# A nanobody against ribosomal protein uL24

The nanobody covered a patch of large ribosomal subunit protein uL24, from Bacillota, where short strands lie beside a cysteine-containing loop. Every structure here was modelled, and every statement about binding is a prediction drawn from the modelled interface, with nothing measured.

Target sequence: MAVLHYKKGDEVVVLSGKDKGRHGKIQKVLPKDNAVVIEGINLAKKHAKPTKANPQGGVIDKSLPMDISKVMVICSGCNKPTRIRRDRAVDGALVRICRHCGRTLD

Starting nanobody: QVQLVESGGGLVQAGGSLRLSCAASGITFSKYWMAWYRQDPGKQRALVARISNSGSISYDDSVKGRFTISRDNAKNTVHLQMNSLKPEDTAVYYCNAVNMKSLASYWGQGTQVTVSS

Residues are numbered sequentially along each chain, without an antibody numbering scheme. At the start, the binder's CDR2 lay along target His23 and Lys25, and Trp33 of CDR1 covered target Val13, His23 and Ile74. CDR3 and framework Tyr37 met the target loop running from Ser76 to Pro81. Each variant was compared with the parent sequence, meaning the best design up to that point.

## CDR2 and the strand edge

The first variant, serine 54 to alanine with serine 56 to aspartate, was predicted to bind more tightly than the starting sequence. Binder Ser54 had only grazed target Gly21, and the alanine made no lasting contact. Asp56 kept the serine's backbone hydrogen bond to target His23, added another to that residue's backbone, and formed a salt bridge with target Arg22. The charge pairing seemed the likelier cause, although the mutations were not separated. Both were carried forward.

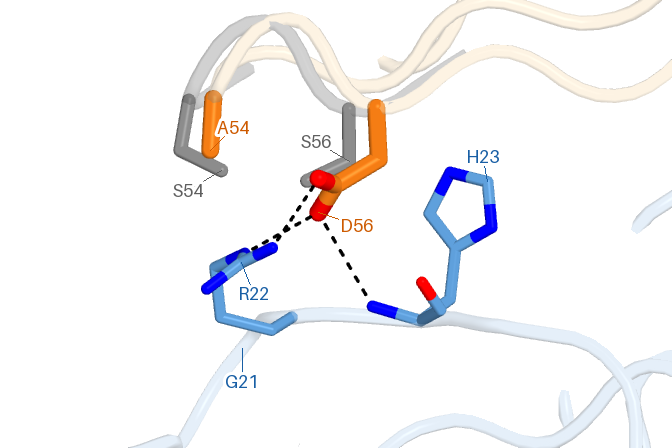
Serine 54 to alanine and serine 56 to aspartate near target Gly21, Arg22 and His23, with old side chains gray, new ones orange and target residues blue. Only one of the repeated predictions is pictured each time, with dashes for its possible hydrogen bonds; the discussion ignores those that don't recur across predictions.

## CDR3 and the cysteine loop

Compared with the parent sequence, the binder carrying leucine 103 to isoleucine showed no real change in predicted affinity. The leucine had rested against target Lys80 and Pro81, with a backbone hydrogen bond to Lys80, whereas the isoleucine merely brushed target Lys80 and His100. The thinner contacts did not explain the even result, and leucine stayed.

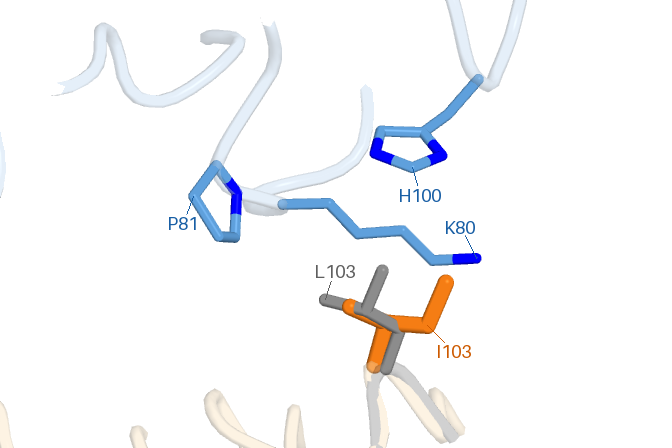
Leucine 103 to isoleucine beside target Lys80, Pro81 and His100.

For predicted binding, asparagine 96 to glutamate was a large step backward. The binder's asparagine had hydrogen-bonded to target Asn79, and the variant could not be placed reliably on the target. Glutamate is longer, charged and unable to donate a hydrogen bond, so it probably made a poor partner for that amide.

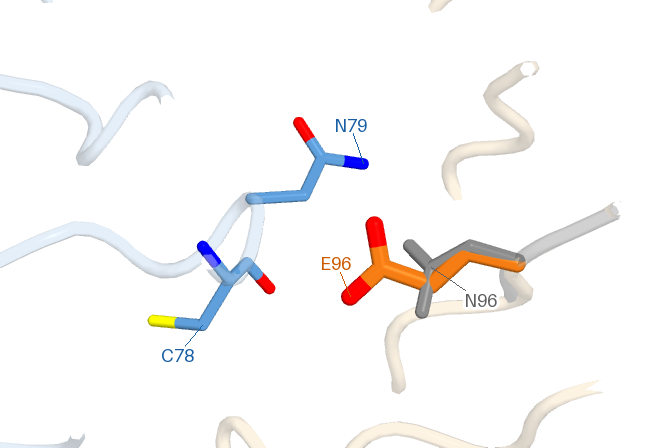
Asparagine 96 to glutamate, superposed on the parent's pose, with target Cys78 and Asn79.

## Around target Arg22 and His23

Aspartate 56 to valine came out far weaker than the parent sequence in the prediction, with no dependable binding pose. Valine could offer nothing in place of the aspartate's salt bridge to target Arg22, and its branched, nonpolar side chain may also have disturbed the hydrogen bonding to target His23.

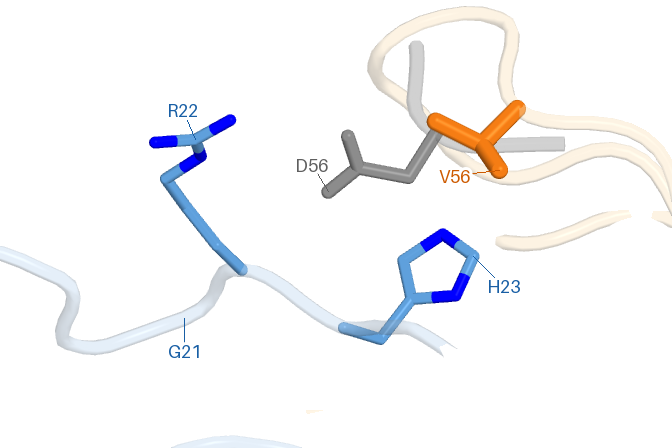
Aspartate 56 to valine near target Gly21, Arg22 and His23.

The binder carrying aspartate 56 to asparagine and tyrosine 59 to glycine lost predicted affinity against the parent sequence. Asn56 preserved the hydrogen bonds to target His23 but no longer engaged Arg22. Gly59 kept the backbone hydrogen bond to target Lys25, and binder Lys64 no longer sat near that like charge. The loss fitted a role for the salt bridge, though a more flexible backbone at the glycine could have contributed.

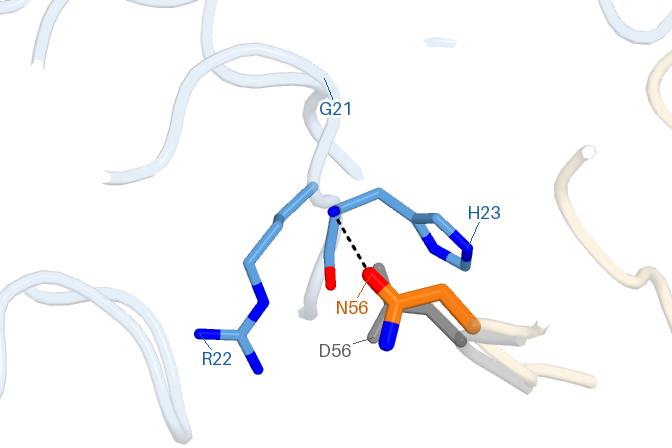
Aspartate 56 to asparagine near target Gly21, Arg22 and His23.

## CDR1 and its CDR2 neighbor

In terms of predicted binding, phenylalanine 29 to valine was an improvement over the parent sequence. Neither side chain made lasting contact with the target. Elsewhere, binder Trp33 reached target Pro81 and binder Ser52 settled against target His23, while the backbone of binder Asp56 lost its hydrogen bond to His23. The effect was presumably indirect, perhaps because a smaller residue let CDR1 sit differently. Val29 joined the parent sequence.

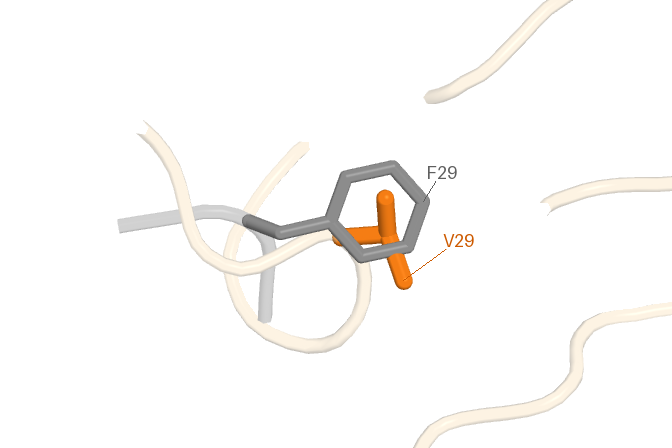
Phenylalanine 29 to valine, with no target residue near enough to be drawn.

Serine 52 to leucine was predicted to bind more loosely than the parent sequence. The binder's serine had both touched and hydrogen-bonded to target His23, and leucine retained only the touch. Binder Trp33 also came off His23, and binder Tyr59 lost its backbone hydrogen bond to target Lys25, as if the added bulk had pried this edge apart.

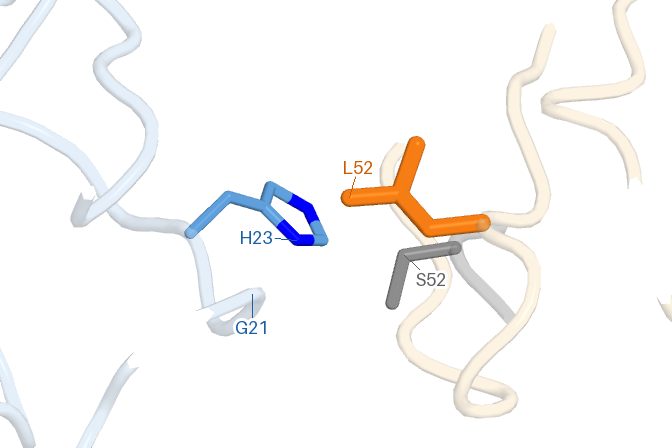
Serine 52 to leucine beside target Gly21 and His23.

With serine 52 to glutamine, the binder showed a large loss of predicted affinity, and the model found no convincing placement. Glutamine could in principle have replaced the serine's hydrogen bond to target His23. Since both a polar and a nonpolar replacement had fared worse, limited room seemed the common explanation.

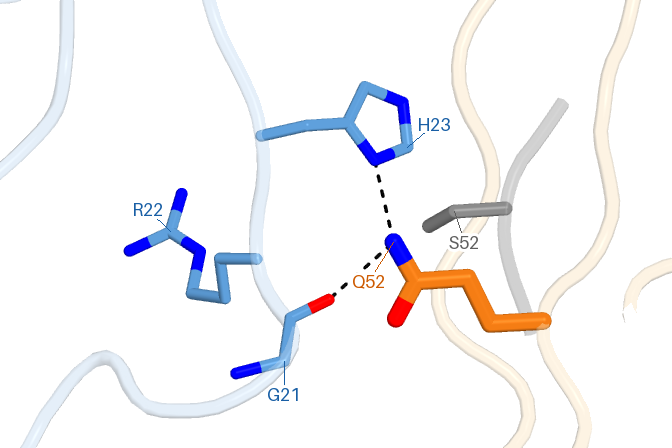
Serine 52 to glutamine near target Gly21, Arg22 and His23.

## CDR3 over target Lys80 and Pro81

Leucine 103 to aspartate was a major setback for predicted binding. The backbone hydrogen bond to target Lys80 survived, but the contact with Pro81 went, and no salt bridge formed with the lysine. Binder Arg50 shifted from target Ile74 toward Asn79, and binder Asp56 regained its backbone bond to target His23. Isoleucine had given up Pro81 without penalty, so the cost more likely came from stripping water from an unpaired carboxylate.

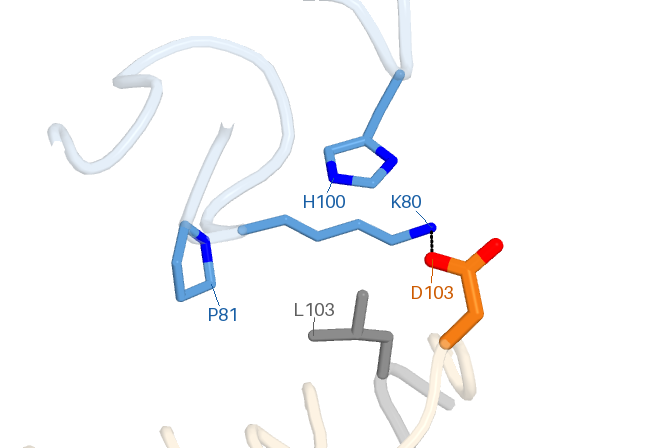
Leucine 103 to aspartate beside target Lys80, Pro81 and His100.

Methionine 100 to phenylalanine, together with leucine 103 to arginine, was modelled as looser than the parent sequence. Phe100 extended the methionine's contact with target Pro81 to Val13 and Leu15. Arg103 of the binder traded the backbone bond to target Lys80 for a hydrogen bond to the Pro81 backbone and lay against target His100, while binder Arg50 left target Ile74. Broader contact brought no predicted benefit, and neither mutation could be blamed alone.

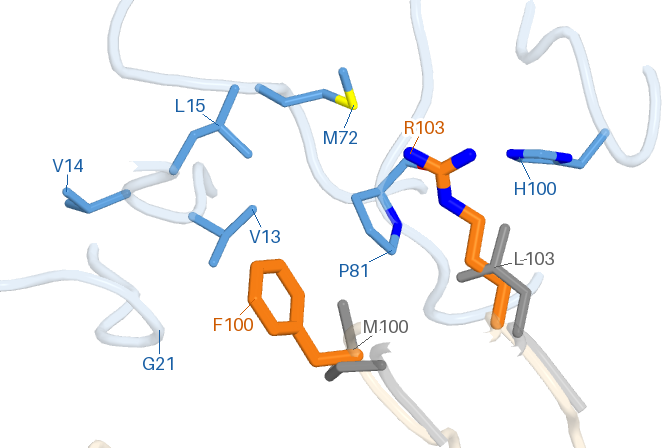
Methionine 100 to phenylalanine and leucine 103 to arginine among target Val13, Leu15, Pro81 and His100.

Relative to the parent sequence, the binder carrying valine 98 to histidine suffered a steep drop in predicted affinity and had no trustworthy pose. The valine had fitted against target Asn79 and Lys80. A larger, polar ring probably could not be accommodated so close to the loop.

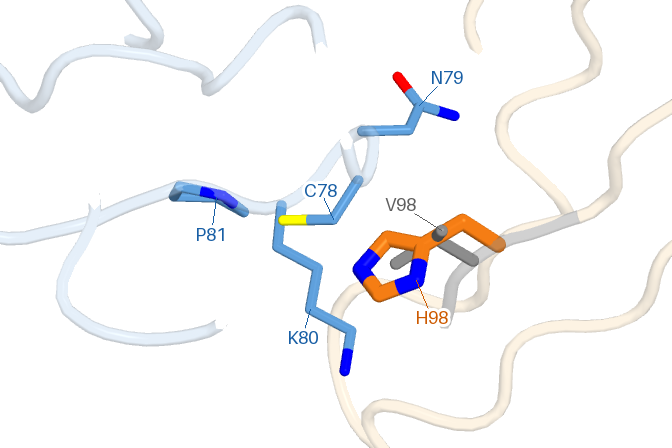
Valine 98 to histidine against target Cys78, Asn79, Lys80 and Pro81.

For predicted binding, serine 105 to tyrosine was a long step down from the parent sequence. The serine had only skimmed target Lys80, yet the variant could not be docked with confidence. So faint a contact hardly accounted for this, and the ring may have crowded the target or reshaped CDR3.

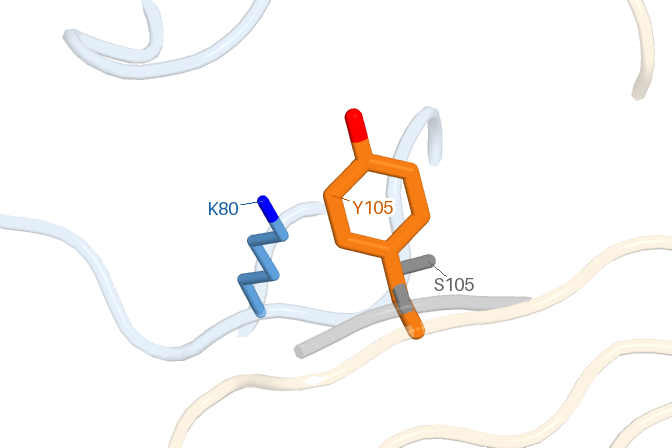
Serine 105 to tyrosine near target Lys80.

## The center, around target Ile74

Tryptophan 33 to tyrosine, paired with arginine 50 to lysine, was computed to be weaker than the parent sequence. The tryptophan had spanned target Val13, His23, Ile74 and Pro81, but tyrosine reached only His23. The arginine had lain along target Glu11 and Ile74, forming a salt bridge to Glu11 and a hydrogen bond to Asn79, whereas lysine just touched Glu11 and His23. Binder Leu103 lost its backbone bond to target Lys80, though binder Asp56 recovered its own to His23. Either mutation could have been responsible.

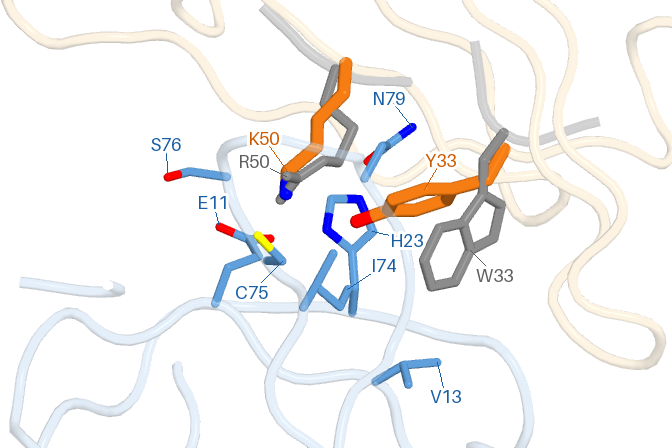
Tryptophan 33 to tyrosine and arginine 50 to lysine near target Glu11, Val13, His23, Ile74 and Asn79.

The binder carrying tryptophan 33 to phenylalanine and arginine 50 to tyrosine showed a large loss of predicted affinity. It also adopted a different pose, with Phe33 against target Ile97 and Tyr50 hydrogen-bonded to the backbone of target Gly102. Those contacts belonged to another site, suggesting that the pair could no longer hold the original one.

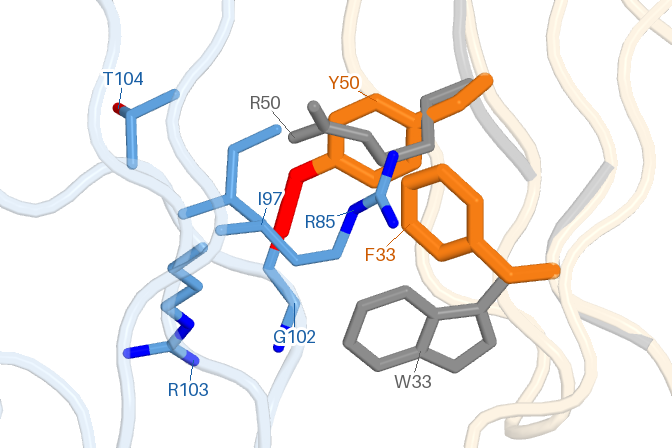
Tryptophan 33 to phenylalanine and arginine 50 to tyrosine near target Ile97 and Gly102, with the parent binder superposed on the variant's pose.

Tryptophan 33 to glutamate was a severe step backward in predicted binding, leaving no reliable pose. It would have put a carboxylate where the indole had covered the nonpolar target residues Val13, Ile74 and Pro81, a surface unlikely to compensate for a buried charge.

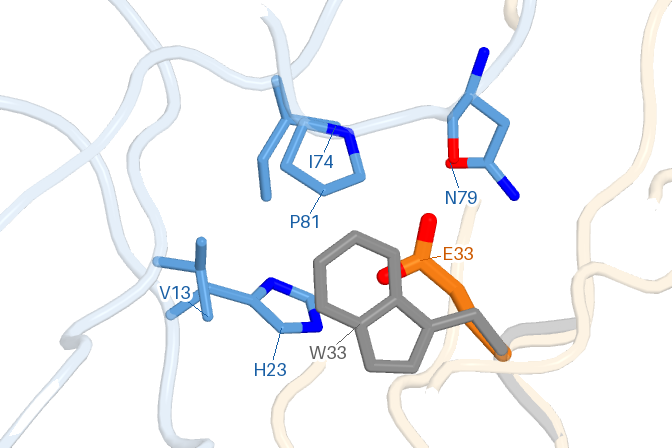
Tryptophan 33 to glutamate, superposed on the parent's pose, with target Val13, His23, Ile74, Asn79 and Pro81.

Methionine 100 to leucine was predicted to be looser than the parent sequence. Both side chains rested on target Pro81, and binder Leu47 gained a contact with target Ser76, so the contacts did not explain the loss. The unbranched, flexible methionine may simply have fitted better.

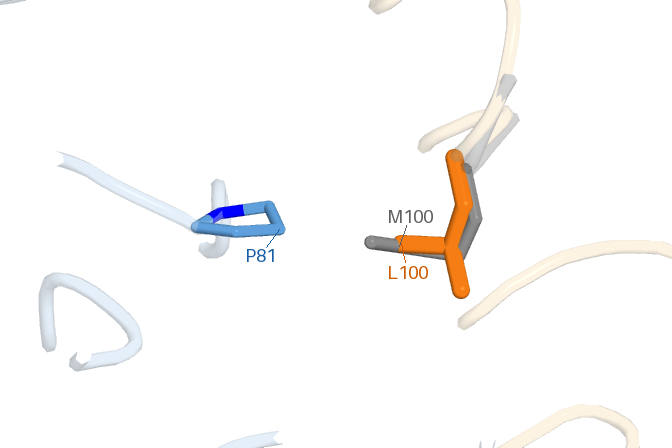
Methionine 100 to leucine beside target Pro81.

Compared with the parent sequence, the binder carrying tryptophan 33 to leucine showed a large gain in predicted affinity. Leucine kept target His23 and Ile74, gave up Val13 and Pro81, and picked up Asn79, while binder Met100 now reached Val13. A compact aliphatic side chain apparently preserved the nonpolar contact and left room for the methionine to close in. Leu33 was carried forward.

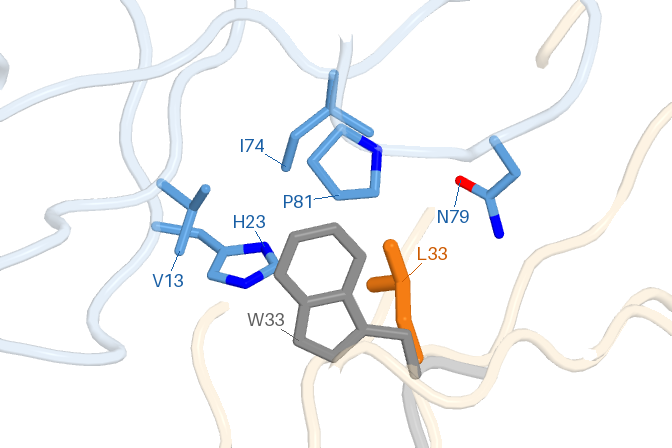
Tryptophan 33 to leucine among target Val13, His23, Ile74, Asn79 and Pro81.

On its own, arginine 50 to lysine was a step backward in predicted binding from this new parent sequence. The arginine had formed a salt bridge with target Glu11, hydrogen-bonded to Asn79 and the Cys75 backbone, and leaned on Ile74. Lysine only touched Glu11, and binder Leu33 lost target Ile74 as well. Positive charge alone appeared insufficient, probably because the broad guanidinium group could bridge partners that a single amine could not.

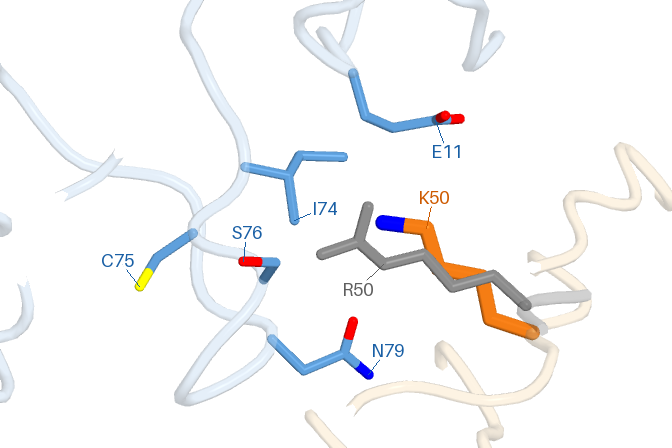
Arginine 50 to lysine near target Glu11, Ile74, Cys75, Ser76 and Asn79.

## What the uL24 surface wants

The best design combined phenylalanine 29 to valine, tryptophan 33 to leucine, serine 54 to alanine and serine 56 to aspartate. It had a confidently modelled interface and was predicted to bind far better than the starting nanobody.

Final nanobody: QVQLVESGGGLVQAGGSLRLSCAASGITVSKYLMAWYRQDPGKQRALVARISNAGDISYDDSVKGRFTISRDNAKNTVHLQMNSLKPEDTAVYYCNAVNMKSLASYWGQGTQVTVSS

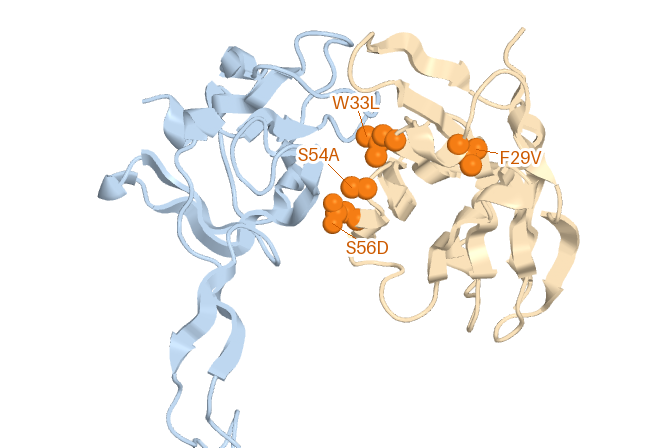
The whole final complex, with the target pale blue, the binder pale orange and side chains that differ from the start as orange spheres.

At the center, the predictions favored a compact hydrophobic residue at binder position 33, against target His23 and Ile74, with a flexible methionine at 100 covering target Val13 and Pro81. Around these they favored specific polar partners: binder Arg50 linking target Glu11 to the cysteine loop, binder Asp56 facing target Arg22, and binder Asn96 meeting target Asn79. Binder Tyr37 also held that loop, though it was never varied.

The models further preferred small residues at binder positions 52, 98 and 105, an aliphatic one at 103, and valine over phenylalanine at 29, away from the target. They argued against added bulk in the tight positions, against acidic side chains at 33, 96 or 103, and against treating lysine as a substitute for the binder's Arg50.